Nanobody edits against barstar, trial by trial

The target is barstar from Phyllobacterium, and the binder is a nanobody. The surface it covers is one end of a helix, the glycine-rich turn that follows, and parts of nearby loops. Much of that patch is acidic, but it also offers nonpolar spots and one exposed arginine. Barstar proteins are best known as tight inhibitors of the ribonuclease barnase.

Target sequence (barstar): MNDYQRTALIDCTGIYTIEEFFQRYLDSTNPRFPANFGRNLDALWDAIEGGGPGCPVDFDHLHFINLQQFVDELGGPDSPWYQALRRVAGDATEVKLTLSLGGTS
Starting binder sequence: QVQLQESGGGLVQPGGSLRLSCAASGSISKYITVGWYRQAPGKQREPVAISGIFSSASYAEPVKGRFTISRDNAQNKVYLQMNSLKPEDTAVYYCWLYDLSRRVESWGQGTQVTVSS

Computed backbone of the complex, before any changes:
């Protein structure tokens, strides 16, 4: 049983670029100070662990689904950027991140 | 929720300065993000400044270089130094505190800033 009380479901269907990934994050979480969000993984880390710009104040869990097409566009699951995203998800403690290539949890 | 109360607003001429203060009723530990928002008549409340745990303060574009956010954790206060004020800065200014650990936001009551000749 998950202990998450407020999960943002972030459906990544139709995402082809890193910019689109961060736009979907912003659209799905409606965070604080979105105009100051840096749209990179360091900025995502600061938002979820440090309360910086883009912080998703309504959620304690971000669940990204349907990542398969986006991951394929990055060059597959071993691509450096996707591996960096997985590292962020593995390290996060304040706002948890989970990643699913498909639509199931 | 922590109770927040702003002070330091008022009427000032263009080019003037004001320092807003925000007093918190409880600890604003180092894990709490602090910020300021403002709302001009007939407009939506908009972000002004934010200071988180890891990064330097960030500012909305219209106030960069003129406004400075700061905090005093020992006194449970947050400040906004506003220099080179312009008529478009006229608004009610709200203190905002985010408790990252508990995922709780707190908003102040607001203080009026009016910039007019």
């Amino acid at each position: 049983m998950n202990d998450y009380q407020r999960t943002a479901l972030i459906d990544c269907t139709g995402i082809y670029t890193i910019e689109e990934f961060f736009q979907r994050y912003l659209d799905s979480t409606n965070p604080r100070f979105p105009a100051n969000f840096g749209r990179n993984l360091d900025a995502l880390w600061d938002a979820i662990e440090g309360g910086g710009p883009g912080c998703p104040v309504d959620f304690d869990h971000l669940h990204f689904i349907n990542l398969q097409q986006f991951v394929d566009e990055l060059g597959g699951p071993d691509s450096p950027w996707y591996q960096a995203l997985r590292r962020v998800a593995g390290d996060a403690t304040e706002v948890k991140l989970t990643l699913s290539l498909g639509g199931t949890s | 929720q922590v109770q927040l109360q702003e002070s330091g607003g008022g009427l000032v001429q263009p080019g003037g300065s004001l320092r807003l203060s925000c007093a918190a009723s409880g600890s604003i530990s180092k894990y709490i993000t602090v910020g300021w928002y403002r709302q001009a008549p007939g407009k939506q409340r908009e972000p002004v400044a934010i200071s988180g745990i890891f990064s330097s303060a960030s500012y909305a574009e219209p106030v960069k270089g003129r406004f400075t956010i700061s905090r005093d954790n020992a006194q449970n206060k947050v400040y906004l130094q506003m220099n080179s004020l312009k008529p478009e800065d006229t608004a009610v200014y709200y203190c905002w505190l985010y408790d990252l650990s508990r995922r709780v936001e707190s908003w102040g009551q607001g203080t009026q800033v009016t910039v007019s000749s």

Residues are numbered sequentially along each chain, not by an antibody scheme. All structures and outcomes here were computed: a structure prediction model judged how each edit changed the interface, and nothing was measured in the lab. Whether any of these designs really binds is unknown.

In the starting model, the binder's CDR2 ran along the target's helix end (Asp46, Glu49, Gly50) and reached Asn36. Its CDR3 covered the target's Cys55, Val57, Asp60 and Glu94, while CDR1 touched Gly51. Each trial below was compared with the best design so far.

Trial 1. Adding S55H/Y98I to the starting binder should make binding far weaker. Ser55 in CDR2 had hydrogen-bonded to the target's Asp46, and Tyr98 in CDR3 had rested against Cys55 and Val57. The model no longer placed the edited binder with confidence, so its new contacts can't be read. One likely factor is that Ile98 lacks the aromatic ring. The start remained the best design so far.

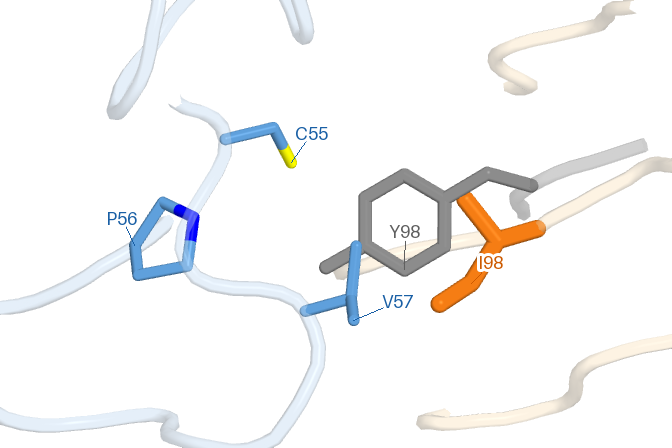
Close-up of Y98I, old side chain gray and new one orange, with the target's Cys55, Pro56 and Val57 in blue. The close-ups each come from a single predicted structure, whose polar contacts are dashed; the text goes by what most predictions agree on, which may be fewer bonds.

Trial 2. Once T33I/L100I/R102E is in the sequence, affinity will be far lower, by the model's estimate. Thr33 in CDR1 had used its side chain to hydrogen-bond to the backbone of the target's Gly51. Leu100 in CDR3 had sat against Glu49, Gly50 and Glu94, and Arg102 had no steady contact. The docked position was lost. Isoleucine cannot replace the hydrogen bond from Thr33, which may have contributed. The start was kept.

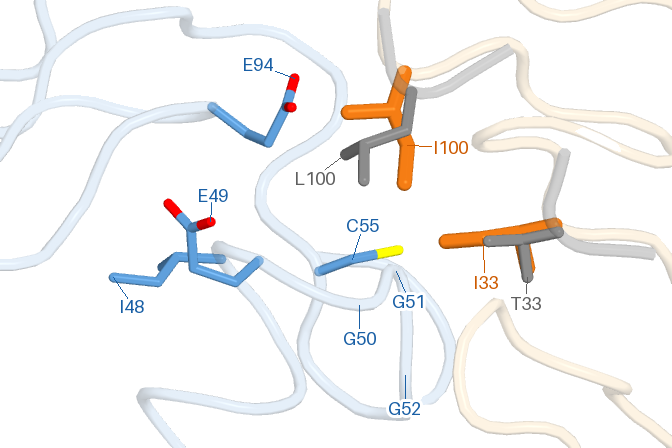
Close-up of L100I and T33I laid onto the earlier design's pose, with the target's Ile48, Glu49, Gly50, Gly51, Gly52, Cys55 and Glu94.

Trial 3. Following T33H/Y98L/R103H, the complex with the target is predicted to be far less stable. Besides the Thr33 and Tyr98 contacts already described, this trial changed Arg103 in CDR3. That arginine lay against the target's Asp60 and hydrogen-bonded to the backbone of Glu94, but it also sat near the target's Arg6, a like charge. No reliable placement came back. Leu98 is nonpolar but not aromatic, a possible part of the problem. The start still stood.

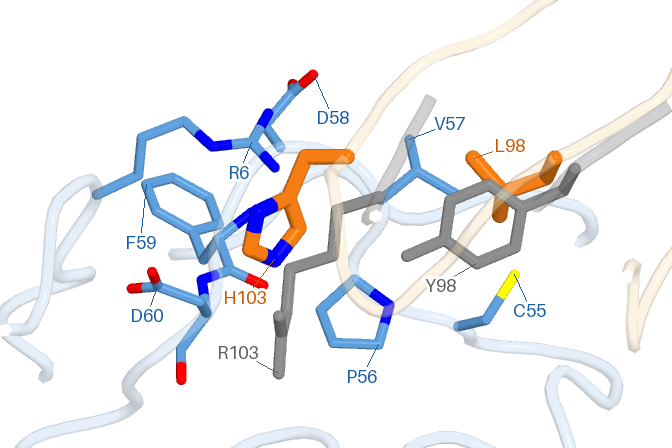
Close-up of R103H and Y98L laid onto the earlier design's pose, with the target's Arg6, Cys55, Pro56, Val57, Asp58, Phe59 and Asp60.

Trial 4. Following S55R/S58R/Y98Q, this binder is expected to bind the target far more weakly. Ser58 in CDR2 had made a small contact with the target's Asn36, next to the Ser55 contact with Asp46. The model could not settle on a position for the edited binder. Two bulky arginines in place of small serines may have been too large for this region, though the glutamine at 98 confuses the picture. The start was retained.

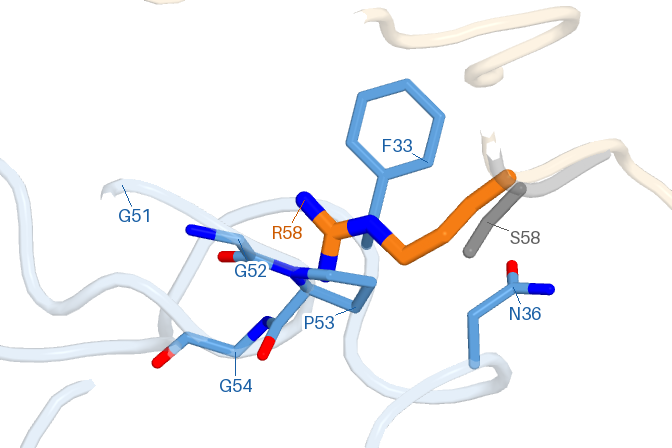
Close-up of S58R laid onto the earlier design's pose, with the target's Phe33, Asn36, Gly51, Gly52, Pro53 and Gly54.

Trial 5. Assuming the binder acquires S58A/Y98F/R103M, the complex with the target will be far more stable, according to the model. Ala58 still touched Asn36, and Phe98 still covered Cys55 and Val57. The larger change was at 103: Met103 reached Val57, Phe59 and Asp60, and its backbone hydrogen-bonded to Arg6. Arg103's hydrogen bond to Glu94 was gone, but so was the like charge beside Arg6, which plausibly helped. The three edits were never separated. All three were carried forward in the new best design so far.

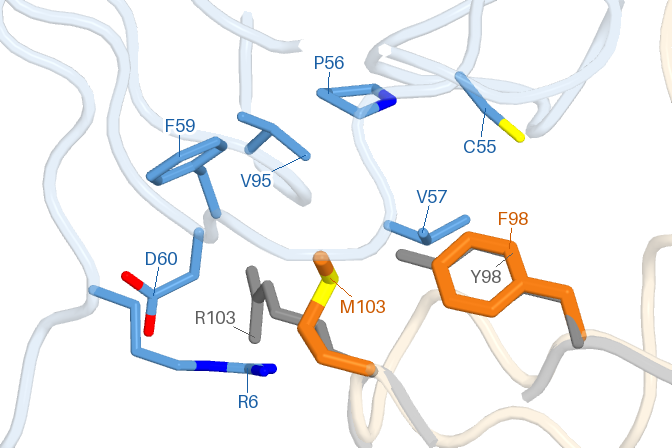
Close-up of R103M and Y98F, with the target's Arg6, Cys55, Pro56, Val57, Phe59, Asp60 and Val95.

Trial 6. Adding F54Y/L100G to the binder should make binding far weaker. Phe54 in CDR2 had lain against the target's Glu49 and Gly50, and Leu100 against Glu49, Gly50 and Glu94. The predicted complex fell apart. Glycine has no side chain to fill Leu100's place, a reasonable suspect. The trial 5 design stayed in front.

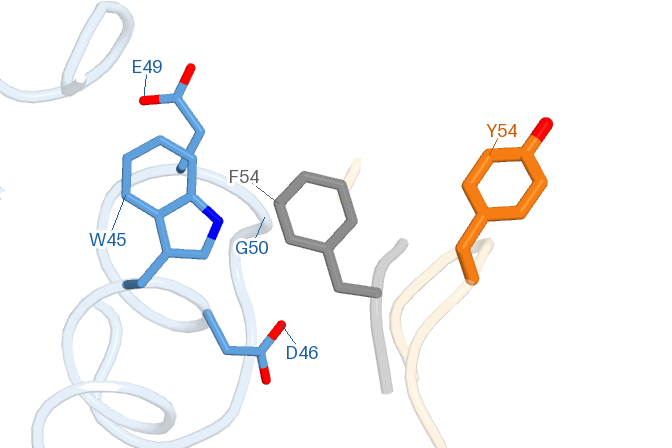
Close-up of F54Y laid onto the earlier design's pose, with the target's Trp45, Asp46, Glu49 and Gly50.

Trial 7. Once S55R/E105N is in the sequence, affinity will be far lower, the model suggests. Ser55 had its hydrogen bond to Asp46, while Glu105 in CDR3 formed a salt bridge with the target's Arg32 and touched Val57. The edited binder had no dependable pose. Asparagine is uncharged and cannot keep that salt bridge, which probably mattered. The best design so far did not change.

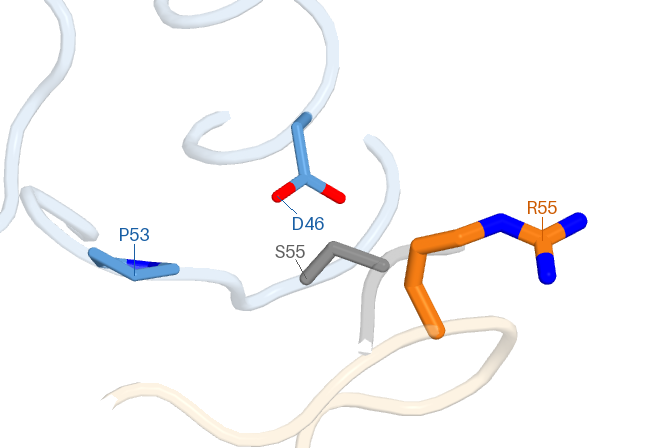
Close-up of S55R laid onto the earlier design's pose, with the target's Asp46 and Pro53.

Trial 8. Following F54Y/F98Y/M103R, the complex with the target is predicted to be less stable. Tyr54 and Tyr98 kept the contacts of the phenylalanines they replaced. Arg103 held on to Asp60 and hydrogen-bonded to the backbone of Glu94, but the contacts with Val57 and Phe59 disappeared. Swapping a nonpolar side chain for a charged one probably cost nonpolar contact there. The trial 5 design was kept.

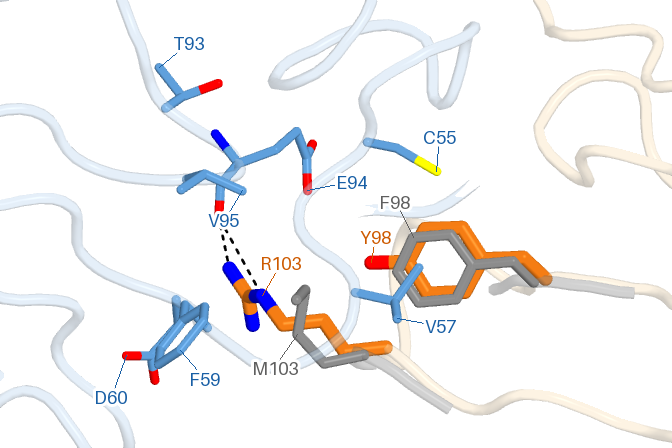
Close-up of M103R and F98Y, with the target's Cys55, Val57, Phe59, Asp60, Thr93, Glu94 and Val95.

Trial 9. Following I53R/A57P, this binder is predicted to bind the target more strongly. Residue 53 in CDR2 paired with Gly50 backbone to backbone and lay against it, both before and after the edit. Residue 57 had no steady contact in either version. The listed contacts therefore don't explain the gain. A positive charge near the target's acidic Glu49 and Glu94 may help, but A57P was not tested apart. Both edits joined the best design so far.

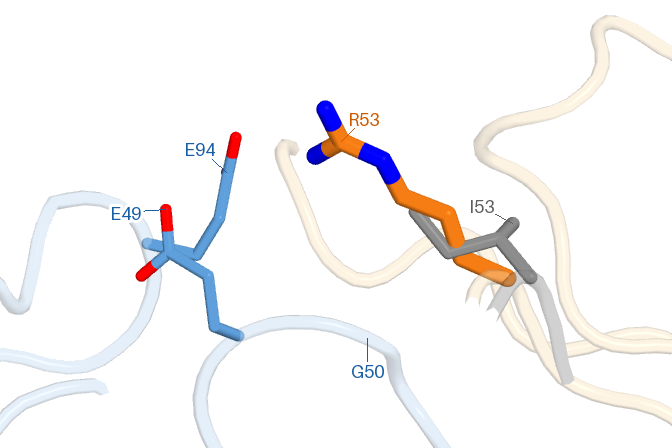
Close-up of I53R, with the target's Glu49, Gly50 and Glu94.

Trial 10. Assuming the binder acquires R53K/A58G/L100Y, the complex with the target will be far less stable, in the model's view. Lys53 kept the contacts of Arg53, and the backbone of Ser55 gained a hydrogen bond to Asp46. However, Gly58 had only a marginal contact with Asn36, Tyr100 exchanged Glu49 for Gly51, and Ile50 in CDR2 lost Gly52. Tyrosine's bulk at 100 may have disturbed the fit. The trial 9 design remained the reference.

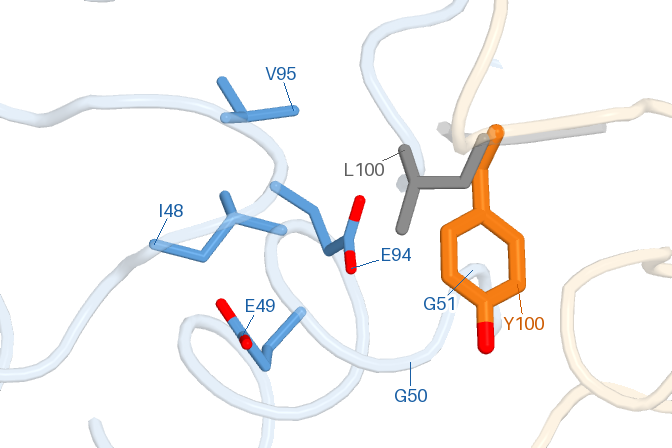
Close-up of L100Y, with the target's Ile48, Glu49, Gly50, Gly51, Glu94 and Val95.

Trial 11. Adding F98I/L100V to the binder should make binding far weaker. Ile98 kept Val57 but lost Cys55, and Val100 kept only Glu94. Ile50 also lost Gly52 and Pro53, and Trp96 in CDR3 lost Phe33. New contacts appeared, including a salt bridge from Arg53 to Glu94, yet they did not compensate in the prediction. Both new side chains are smaller than the old ones, which fits the thinner contact. The trial 9 design held its place.

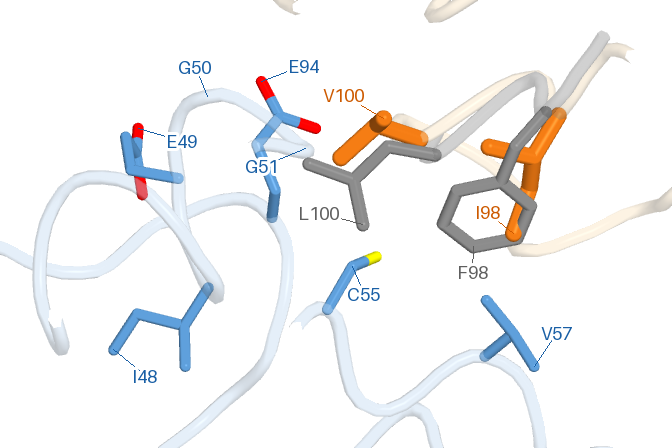
Close-up of L100V and F98I, with the target's Ile48, Glu49, Gly50, Gly51, Cys55, Val57 and Glu94.

Trial 12. Once Y59N/F98M/L100Y is in the sequence, affinity will be far lower, by prediction. Tyr59 in CDR2 had hydrogen-bonded to Asn36 through its backbone, and Phe98 and Leu100 had their usual contacts. The model gave no trustworthy arrangement. Met98 is nonpolar but has no ring, which may be part of the reason. Nothing was carried forward.

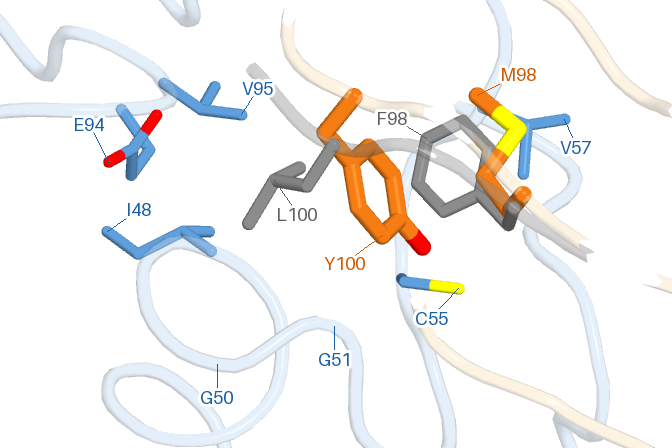
Close-up of L100Y and F98M laid onto the earlier design's pose, with the target's Ile48, Gly50, Gly51, Cys55, Val57, Glu94 and Val95.

Trial 13. Following T33W/F98W/E105F, the complex with the target is predicted to be far less stable. The edits replaced the Thr33 hydrogen bond to Gly51, the Phe98 contacts with Cys55 and Val57, and the Glu105 salt bridge with Arg32. The binder was left without a clear docking position. Phenylalanine cannot carry the charge of Glu105, and tryptophan is much larger than threonine; either could be to blame. The trial 9 design continued as the best.

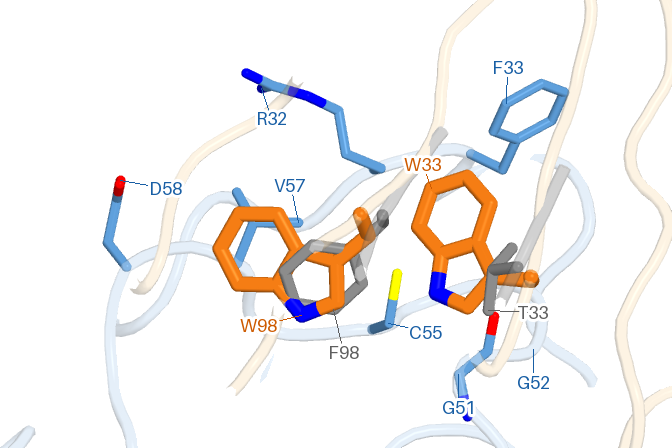
Close-up of T33W and F98W laid onto the earlier design's pose, with the target's Arg32, Phe33, Gly51, Gly52, Cys55, Val57 and Asp58.

Trial 14. Following G52V/L100E, this binder is expected to bind the target far more weakly. Gly52 in CDR2 had grazed Gly50 and Gly51, and Leu100 had its place beside Glu49 and Glu94. The pose did not survive. A glutamate at 100 would bring negative charge towards two target glutamates, a likely source of repulsion. The best design so far was unchanged.

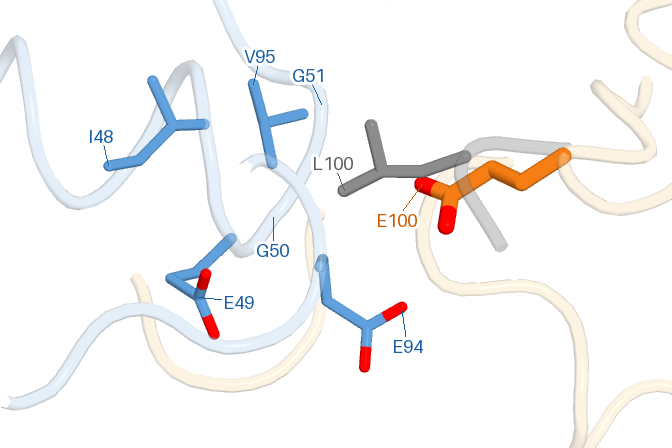
Close-up of L100E, with the target's Ile48, Glu49, Gly50, Gly51, Glu94 and Val95.

Trial 15. Assuming the binder acquires R53L/F98Y, the complex with the target will be far less stable, as modelled. Leu53 and Tyr98 both kept the contacts of the residues they replaced, and the only listed loss was Met103 against Val57. That seems too little to explain so large a drop. Losing the positive charge at 53 may have contributed. The trial 9 design was kept.

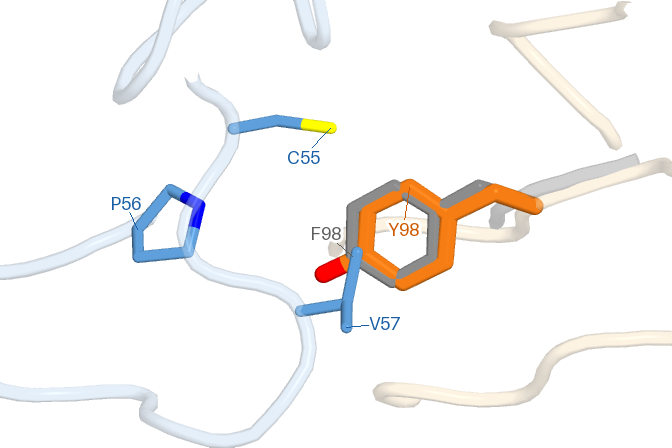
Close-up of F98Y, with the target's Cys55, Pro56 and Val57.

Trial 16. Adding T33V/F54Y/M103R to the binder should make binding weaker. Val33 still touched Gly51 but lost the hydrogen bond, which valine's side chain cannot make. Tyr54 dropped Trp45 and Asp46. Arg103 hydrogen-bonded to the backbone of Pro56 and Phe59 but gave up its contact with Val57. Ile50, Trp96 and Leu100 each lost a contact too. The best design so far stood.

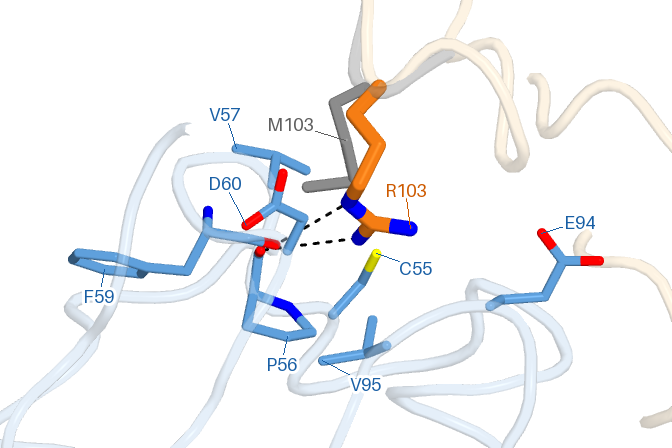
Close-up of M103R, with the target's Cys55, Pro56, Val57, Phe59, Asp60, Glu94 and Val95.

Trial 17. Once I50V/F54Y/L100I is in the sequence, affinity will be lower, the model predicts. Val50 kept Phe33 but lost Gly52 and Pro53, as might be expected of a smaller side chain. Tyr54 lost Trp45. Ile100 actually touched more residues than Leu100 had, including Ile48 and Val95, so a count of neighbours alone would mislead here. The trial 9 design stayed ahead.

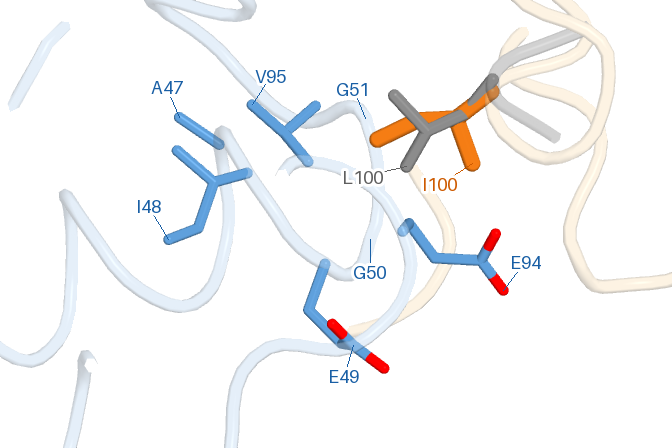
Close-up of L100I, with the target's Ala47, Ile48, Glu49, Gly50, Gly51, Glu94 and Val95.

Trial 18. Following T33I/G52V, the complex with the target is predicted to be far less stable. Ile33 touched Gly51 without the hydrogen bond, and the binder's Val52 pressed on the target's Gly52. Arg53 gained a hydrogen bond to the backbone of Glu49, but Ser55 lost its bond to Asp46, and Ile50 lost Gly52 and Pro53. A bulkier residue at 52 may have pushed CDR2 out of place. Neither edit was kept.

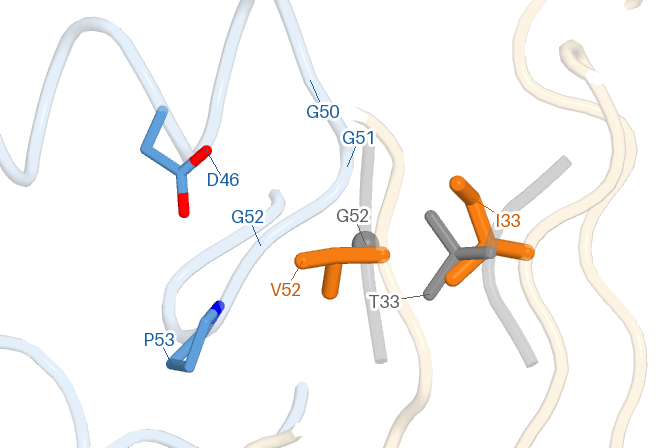
Close-up of T33I and G52V, with the target's Asp46, Gly50, Gly51, Gly52 and Pro53.

The overall best was therefore the trial 9 design, which carries I53R, A57P, S58A, Y98F and R103M, and is predicted to bind far more strongly than the start.

Final binder sequence: QVQLQESGGGLVQPGGSLRLSCAASGSISKYITVGWYRQAPGKQREPVAISGRFSSPAYAEPVKGRFTISRDNAQNKVYLQMNSLKPEDTAVYYCWLFDLSRMVESWGQGTQVTVSS

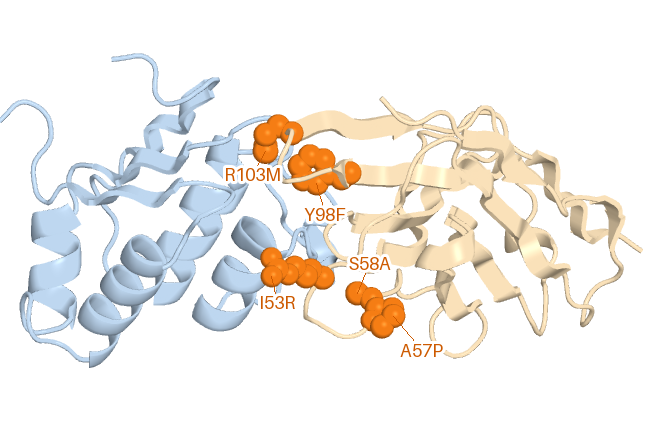
The whole final complex, target pale blue and binder pale orange, with the side chains that differ from the start as orange spheres.

What does this target want from a binder? Every trial combined edits, so these lessons are what the predictions favor, not isolated effects. Against Cys55 and Val57, they favor an aromatic residue at 98. Phenylalanine is in the best design, tyrosine came with weaker predictions in both trials that restored it, and tryptophan, isoleucine, leucine, methionine and glutamine all appeared in losing combinations. At 100, between Glu49 and Glu94, keep leucine: glycine, valine, isoleucine, tyrosine and glutamate all came with losses, and an acid there is especially hard to justify. At 103, near Val57, Phe59 and Arg6, methionine looks better than arginine, which lost both times it returned.

In CDR2, keep Ser55 small and polar for Asp46; histidine and arginine both went with large losses. Phe54 is the safer choice, since tyrosine was in four losing trials, though never alone. Arginine at 53 suits the acidic surroundings, but its benefit is not separated from Pro57. Keep Ile50, Gly52 and Tyr59, and a small residue such as alanine at 58. In CDR1, Thr33 offers a hydrogen bond to Gly51 that isoleucine and valine cannot make. Glu105 should keep its negative charge for Arg32. In general, avoid bulk against the glycine-rich turn, extra negative charge near the target's glutamates, and the loss of nonpolar contact around Val57.